How does a small helical protein hold on to a surface where greasy and charged groups lie side by side? That is the problem posed by this site on the SUMO-conjugating enzyme UBC9 of Anopheles funestus, where a helix bearing leucine and cysteine is bordered by loops rich in polar groups. A binder must cover the hydrophobic parts without leaving the polar ones stripped of water and unpaired.

The target sequence is: MACSAISRLCEERKAWRKNPIYGFMARPAKNEDGSLNLMKWECAIPGVMGTAWEGGLYKLKMIFKDDYPASPPKCKFVTPLFHPNVYPSGLVCLSLLDPEKDWHPELSIKCILLGIQHLLNEPNIEDPAQEEAYRIYSENREEYELHVRAQARTMSSIE

The starting design, a 94-residue minibinder, is: MSEEESEEEREERRRIVRELAELIKAMIEELRRRGRYKQFVKALEEYYRIILESGDPSLTVNRVSALAESISSERIRERARRIRREYERWRRRQ

Folding the sequences together gives this model.
């Protein structure tokens, strides 16, 4: 199981290095001994230009299971994100990442990152994962966008 | 200041934009027919608006290519690769 997951993740690393998506970052983390850990990836998603998310660079981790790509990775923002579909822990709530819903083994790391980027400015109000952002989004879009823009300013670099 | 784009280069850019827009529509139609990836249908609709409003293929080509390679039919993937090669050729002349 882990061998087939590693083989797929090696191919995805090669694909990313050949044709990266501008503004995004995706790379395997390192183990304590300095070797690559292909089962855990460090990623960053830029906010879309023209949205309140613009200017932010949103860091997240992808944690893969031994049966990948049969099961999706867990995707968790490193810093808790103000967003209706992100749990307080940072975990992303998205049907593409749910094996009971829309996950499919053909989905690549690139697709997952693009799906999460799209989610940022298109919250799914039917599946709230955190109360604060969901409530403000529902009650006052101007206030919501002020929070998002302030967040973008604080998350403007990889460091 | 960058140098002005020649008439020939502007026409090639416009052709690439039209081809990319048509590819996006074909991708959307294919995904809708399959009943899959509603989130990517919405993302592709956004990319379509961006390319038509900006006239700049660099804003969307890599994202569209990534989706095509992963979730589209072989026919769509081959078409995306051709457009990408045309885009890269045009970009190198800039």
């Amino acid at each position: 199981m882990a061998c087939s997951a590693i083989s797929r993740l090696c191919e995805e690393r090669k694909a990313w290095r050949k044709n990266p998506i501008y503004g995004f970052m995706a790379r395997p983390a390192k183990n304590e001994d300095g070797s690559l850990n292909l089962m855990k990836w460090e990623c960053a998603i830029p906010g879309v230009m023209g949205t309140a998310w613009e200017g932010g660079l949103y860091k997240l981790k992808m944690i893969f299971k031994d049966d990948y790509p049969a099961s999706p990775p867990k995707c968790k923002f490193v810093t808790p994100l103000f967003h209706p579909n992100v749990y307080p822990s940072g975990l992303v709530c998205l049907s593409l990442l749910d094996p009971e819903k829309d996950w499919h083994p053909e989905l690549s790391i690139k697709c997952i990152l693009l799906g999460i980027q799209h989610l940022l400015n298109e919250p799914n109000i039917e599946d709230p994962a955190q109360e604060e952002a969901y409530r403000i989004y529902s009650e006052n879009r101007e206030e919501y966008e002020l929070h998002v823009r302030a967040q973008a300013r604080t998350m403007s670099s990889i460091e | 200041m960058s140098e002005e784009e020649s008439e020939e280069e502007r026409e090639e850019r416009r052709r690439i934009v039209r081809e990319l827009a048509e590819l996006i529509k074909a991708m959307i139609e294919e995904l809708r027919r399959r009943g899959r990836y509603k989130q990517f249908v919405k993302a592709l609709e956004e990319y379509y608006r961006i390319i038509l409003e900006s006239g700049d293929p660099s804003l969307t080509v890599n994202r569209v290519s990534a989706l095509a390679e992963s979730i589209s039919s072989e026919r769509i993937r081959e078409r995306a690769r051709r457009i990408r090669r045309e885009y890269e050729r045009w970009r190198r002349r800039q």

All structures and outcomes here are model predictions, so experiments might tell a different story. Every mutation is in the binder, and each variant is made from the running best, initially the starting design.

## Positions 36, 42 and 67

We begin with Arg36→Tyr/Lys42→Arg/Leu67→Phe. Arg36 rests against the target's His104, Lys42 against its His118, and Leu67 against its Cys111 and Leu114. What do you predict for target engagement? Probably much weaker engagement.

Tyr36 and Phe67 keep their predecessors' partners, while Arg42 only grazes His118. Nearby, the binder's Tyr37 trades the target's Leu96 for His104, and Phe40 loses Gly115. The larger side chains may unsettle a close fit, though no single mutation can be blamed.

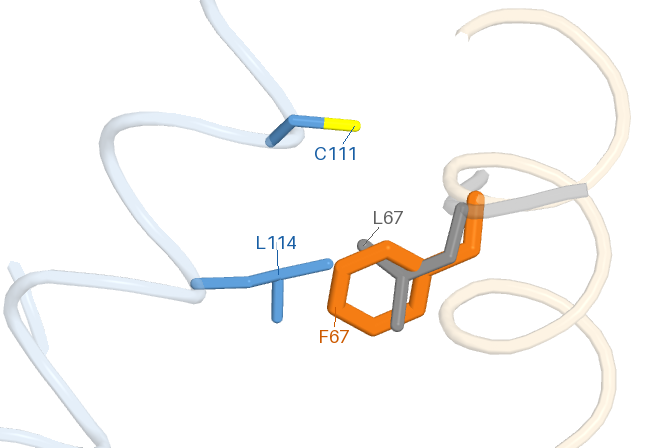
Leu67→Phe, with the old side chain in gray, the new one in orange and the target's Cys111 and Leu114 in blue. In every panel, a dashed line is a polar contact in that particular model; the text counts only contacts that most of the models share.

## Positions 37 and 66

In Tyr37→Phe/Ala66→Val, the tyrosine starts out against the target's Leu96, Glu106 and Leu107, hydrogen-bonded to Glu106, and the alanine touches its Lys110. Would this count as affinity maturation? No, predicted affinity erodes sharply.

Phe37 exchanges Leu96 for His104 and, lacking a hydroxyl, cannot bond to Glu106. Val66 adds the target's Ile21 and Leu114, and the binder's Asn62 also reaches Ile21. However, its Ser70 and Arg84 lose hydrogen bonds to the target's Ser108 backbone and Asn19, and Ile71 leaves Glu106. The extra hydrophobic contact apparently cannot repay these losses.

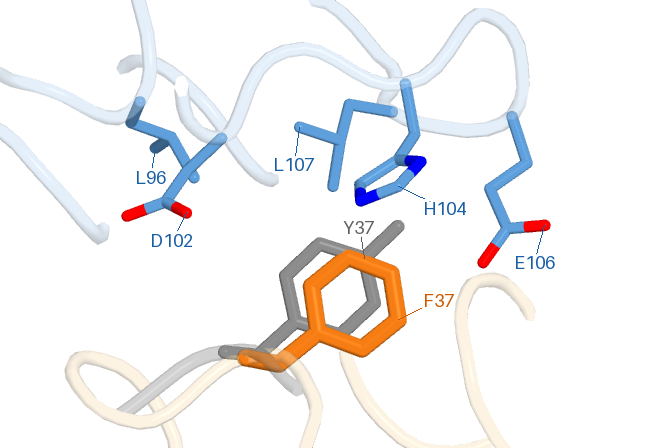
Tyr37→Phe beside the target's Leu96, His104, Glu106 and Leu107.

## Positions 40 and 43

Phe40 lies among the target's Leu96, Leu107, Cys111 and Gly115, and Ala43 faces its His118. Can you tell whether binding gets worse or better with Phe40→Leu/Ala43→Gln? Far worse, the prediction says.

The variant cannot be placed reliably on the target, so there are no new contacts to read. Leucine may underfill the ring's space, or glutamine may crowd His118.

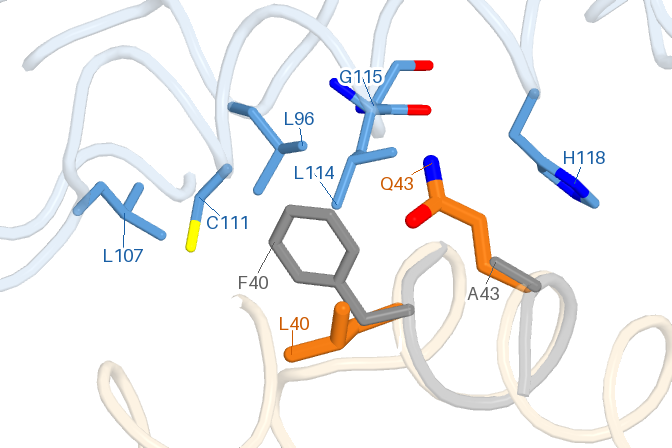
Phe40→Leu/Ala43→Gln laid onto the earlier design's pose, near the target's Leu96, Leu107, Cys111 and His118.

## Positions 42 and 70

Lys42 touches the target's His118, and Ser70 hydrogen-bonds to the backbone of its Glu106 and Ser108. Compare Lys42→Leu/Ser70→Thr with the running best: which should bind more tightly? The running best, by a wide predicted margin.

No dependable binding arrangement emerges. Threonine keeps the hydroxyl, but its extra methyl may not fit so near the target's backbone. Losing the lysine could matter too.

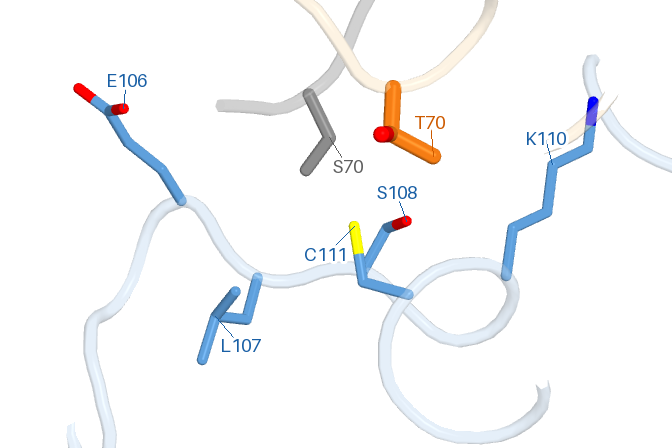
Ser70→Thr beside the target's Glu106, Leu107 and Ser108.

## Positions 39 and 46

Gln39, in the binder's second helix, hydrogen-bonds to the target's Ser95 and touches its Leu96. Glu46 just brushes the target's Val48 and His118. What would Gln39→Pro/Glu46→Ile do to engagement? Probably weaken it greatly.

The position on the target becomes uncertain. Proline cannot reproduce glutamine's hydrogen bond and constrains the backbone, making it a plausible culprit, although isoleucine is not cleared.

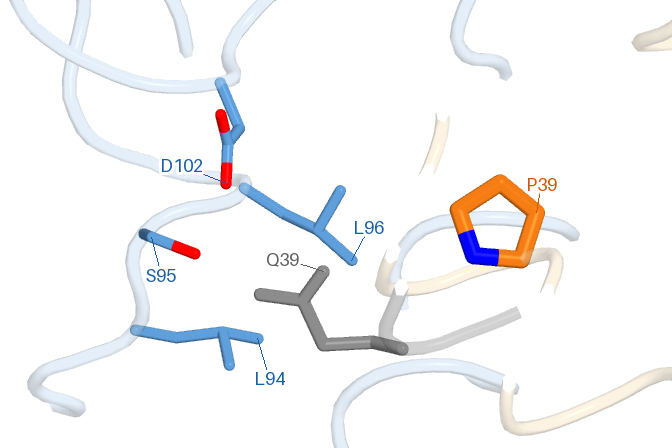
Gln39→Pro laid onto the earlier design's pose, near the target's Ser95 and Leu96.

## Positions 40 and 46

Now take Phe40→Tyr/Glu46→Asp, which alters the ring over the target's Leu96, Leu107, Cys111 and Gly115 and shortens the acid near its Val48 and His118. Does affinity mature? No, it is predicted to fall steeply.

No trustworthy complex is found. A hydroxyl may be costly to bury in this hydrophobic patch, and aspartate suits a helix less well than glutamate does.

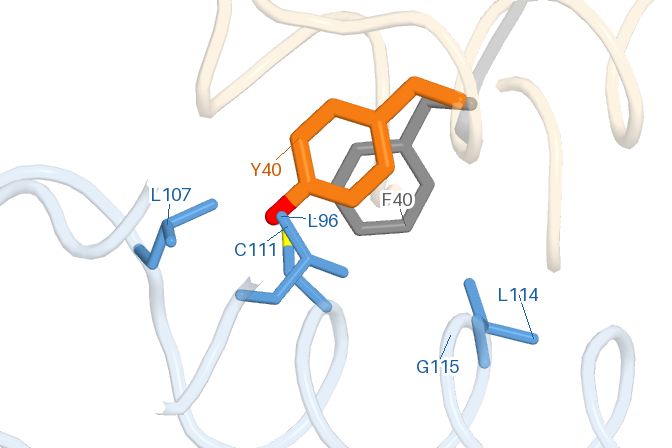
Phe40→Tyr laid onto the earlier design's pose, among the target's Leu96, Leu107, Cys111 and Gly115.

## Positions 37 and 42

Tyr37→Ile/Lys42→Asn replaces the tyrosine bonded to the target's Glu106 and the lysine beside its His118. Is binding better or worse? Much worse, most likely.

The model cannot settle where this variant sits. Isoleucine offers neither ring nor hydroxyl to the Glu106 loop, and asparagine may be too short to reach His118.

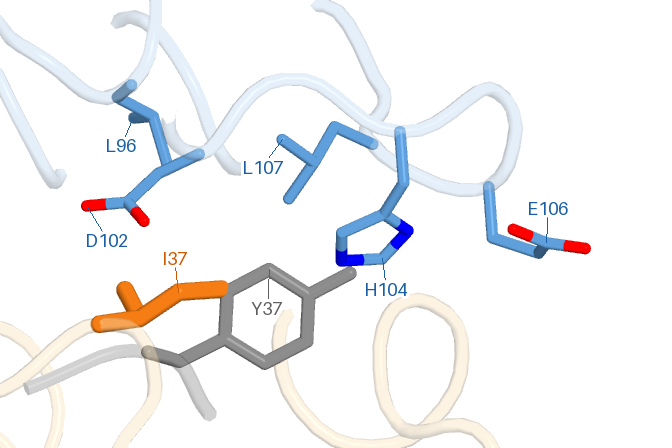
Tyr37→Ile beside the target's Leu96, Glu106 and Leu107.

## Positions 43, 63 and 71

Ala43, Arg63 and Ile71 meet the target's His118, Leu114 and Glu106, respectively. Which is the tighter binder, Ala43→Tyr/Arg63→Phe/Ile71→Asn or the running best? The running best, and by far, in the prediction.

The variant's placement is unreliable. As with glutamine earlier, a large residue at 43 may lack room, but the accompanying mutations prevent a firm conclusion.

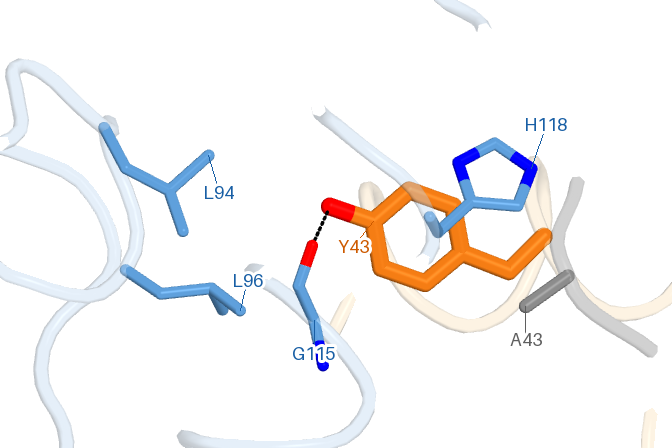
Ala43→Tyr near the target's Leu96, Gly115 and His118.

## Positions 37, 39 and 71

Tyr37 and Gln39 hydrogen-bond to the target's Glu106 and Ser95, and Ile71 leans on Glu106. Predict how Tyr37→Phe/Gln39→Leu/Ile71→Ser affects engagement. It probably becomes far weaker.

There is no credible bound structure to inspect. Neither phenylalanine nor leucine can make a side-chain hydrogen bond, and serine covers less surface than isoleucine, so several supports may go at once.

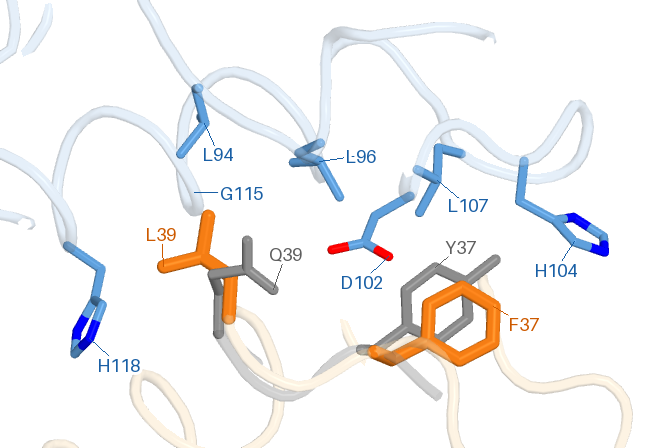
Tyr37→Phe/Gln39→Leu near the target's Leu96, His104, Leu107 and His118.

## Positions 37 and 47

Tyr37→Phe/Tyr47→Asp changes the tyrosine paired with the target's Glu106 and another that only skims its Leu114. Would you call this an affinity-maturing change? No, computed affinity drops a long way.

Phe37 contacts the target's Leu96, His104 and Leu107 but leaves Glu106, as does Ile71, and Asp47 has no lasting partner. The binder's Ser70 still bonds to Ser108 but loses its links to the target's backbone. Every Phe37 variant has fared badly, suggesting that the hydroxyl helps secure this loop, though it is never removed alone.

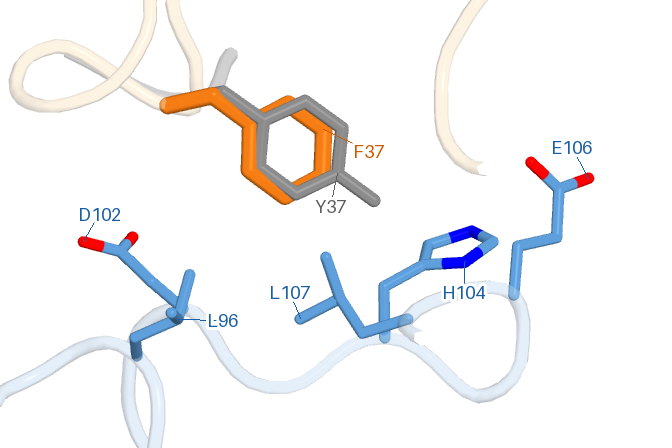
Tyr37→Phe with the target's Leu96, His104, Glu106 and Leu107.

## Positions 43 and 67

Ala43 sits against the target's His118, and Leu67 against its Cys111 and Leu114. Which way does binding go with Ala43→Glu/Leu67→Phe? Most likely it gets much worse.

Glutamate might seem a natural partner for histidine, yet no convincing complex results. Both positions grow, so crowding is a reasonable guess.

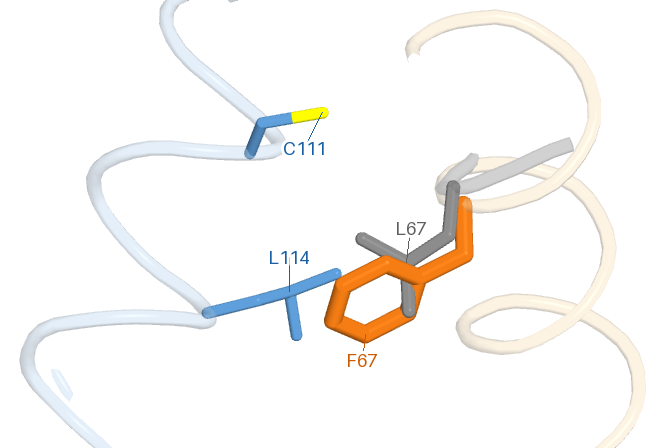
Ala43→Glu/Leu67→Phe laid onto the earlier design's pose, showing position 67 by the target's Cys111 and Leu114.

## Positions 37, 40 and 67

Together, Tyr37, Phe40 and Leu67 cover the target's Leu96, Glu106, Leu107, Cys111, Leu114 and Gly115. Set Tyr37→Arg/Phe40→Trp/Leu67→Met against the running best: which holds more tightly? The running best is predicted to, by a large margin.

The binding geometry is left unresolved. Arginine could in principle pair with Glu106, but reshaping these central side chains together probably spoils their fit.

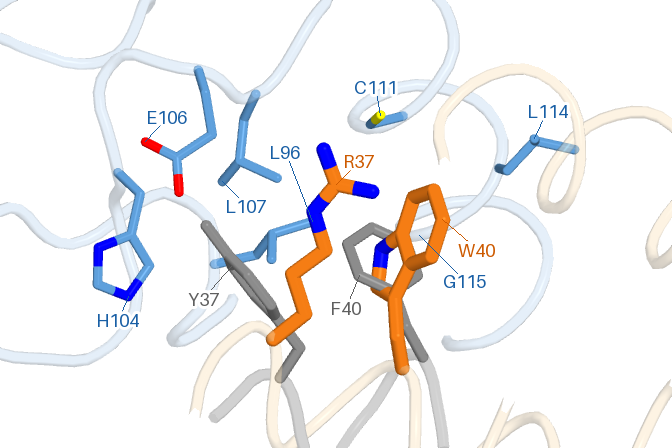
Tyr37→Arg/Phe40→Trp near the target's Leu96, Glu106, Leu107 and Cys111.

## Positions 58 and 88

Neither Ser58, in a binder loop, nor Glu88, in its fourth helix, has a consistent contact with the target. What do you expect of engagement after Ser58→Thr/Glu88→Lys? Probably stronger engagement, and this variant becomes the running best.

Thr58 and its neighbor Leu59 now lie against the target's Tyr22, and Lys88 hydrogen-bonds to its Asn19, although Ser70 loses its bond to the Ser108 backbone. Threonine's methyl plausibly suits the aromatic ring, while lysine supplies a long, flexible donor. Either or both may explain the gain.

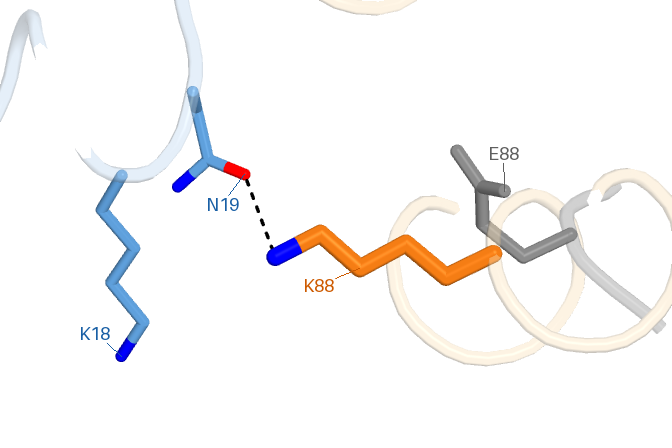
Glu88→Lys beside the target's Lys18 and Asn19.

## Positions 50, 62 and 63

With Thr58 and Lys88 carried forward, consider Ile50→Gln/Asn62→Ser/Arg63→Ser. Ile50 has no regular target partner, Asn62 bonds to the backbone of the target's Pro20, and Arg63 now touches its Ile21 and Leu114. Does this mature affinity? Yes, predicted affinity improves, and these mutations join the running best.

Ser62 touches Ile21 and bonds to the backbone of the target's Tyr22. Ser63 keeps only Leu114, the binder's Ala66 picks up Ile21, and Gln50 lightly brushes the target's Val48. Shorter side chains may let the third helix nestle against this loop, though the credit cannot be divided.

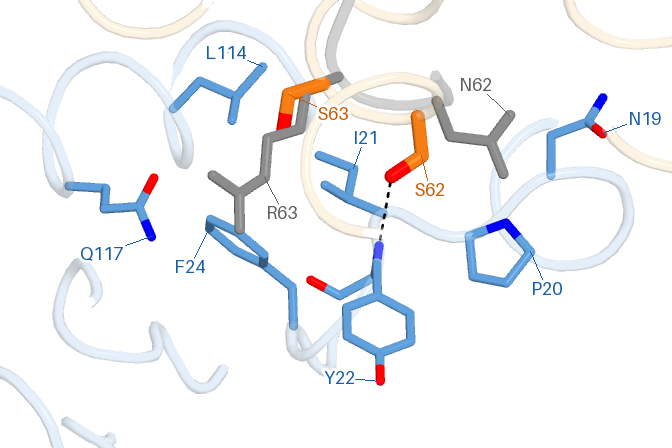
Asn62→Ser/Arg63→Ser near the target's Pro20, Ile21, Tyr22 and Leu114.

## Positions 58 and 62

Thr58 touches the target's Tyr22, while Ser62 meets its Ile21 and bonds to the Tyr22 backbone. Better or worse binding with Thr58→Val/Ser62→Tyr? Far worse, most likely, so the running best stands.

This variant finds no reliable seat. Tyrosine is probably too long to make serine's close backbone bond, and valine removes a hydroxyl that both serine and threonine provided at 58.

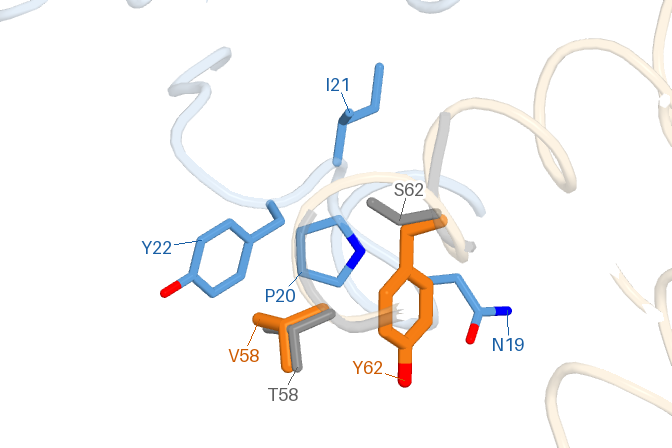
Thr58→Val/Ser62→Tyr laid onto the earlier design's pose, near the target's Pro20, Ile21 and Tyr22.

## What the target asks for

The best design overall carries Ile50→Gln/Ser58→Thr/Asn62→Ser/Arg63→Ser/Glu88→Lys. It is predicted to bind better than the start, with a confidently modelled interface.

Its sequence is: MSEEESEEEREERRRIVRELAELIKAMIEELRRRGRYKQFVKALEEYYRQILESGDPTLTVSSVSALAESISSERIRERARRIRREYKRWRRRQ

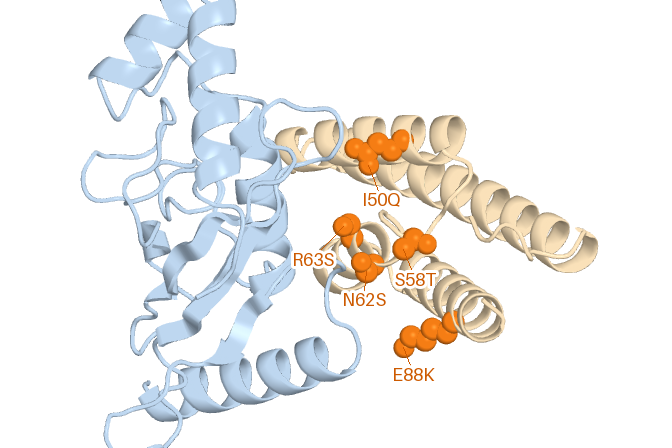
The final complex, with the target pale blue, the binder pale orange and side chains that differ from the start as orange spheres.

So what does this target want? Since mutations always came in groups, the lessons for individual positions are inferences. The predictions favor keeping the hydrophobic center: Phe40 over the target's Leu96, Cys111, Leu114 and Gly115, Leu67 against its Leu114, and a small Ala43 facing its His118. Around it they favor retaining Gln39 by the target's Leu96, Tyr37 and Ser70 with hydroxyls for its Glu106 and Ser108, and Ile71 against Glu106, which also forms a salt bridge with the binder's Arg34 in the final model.

The predicted gains come at the target's Asn19 to Tyr22 loop, with small hydroxyl-bearing residues at binder positions 58, 62 and 63 and a long donor at 88. The predictions argue against combinations that enlarge 43, put a ring at 62 or 67, resize Phe40, replace Lys42 or remove the Tyr37 hydroxyl.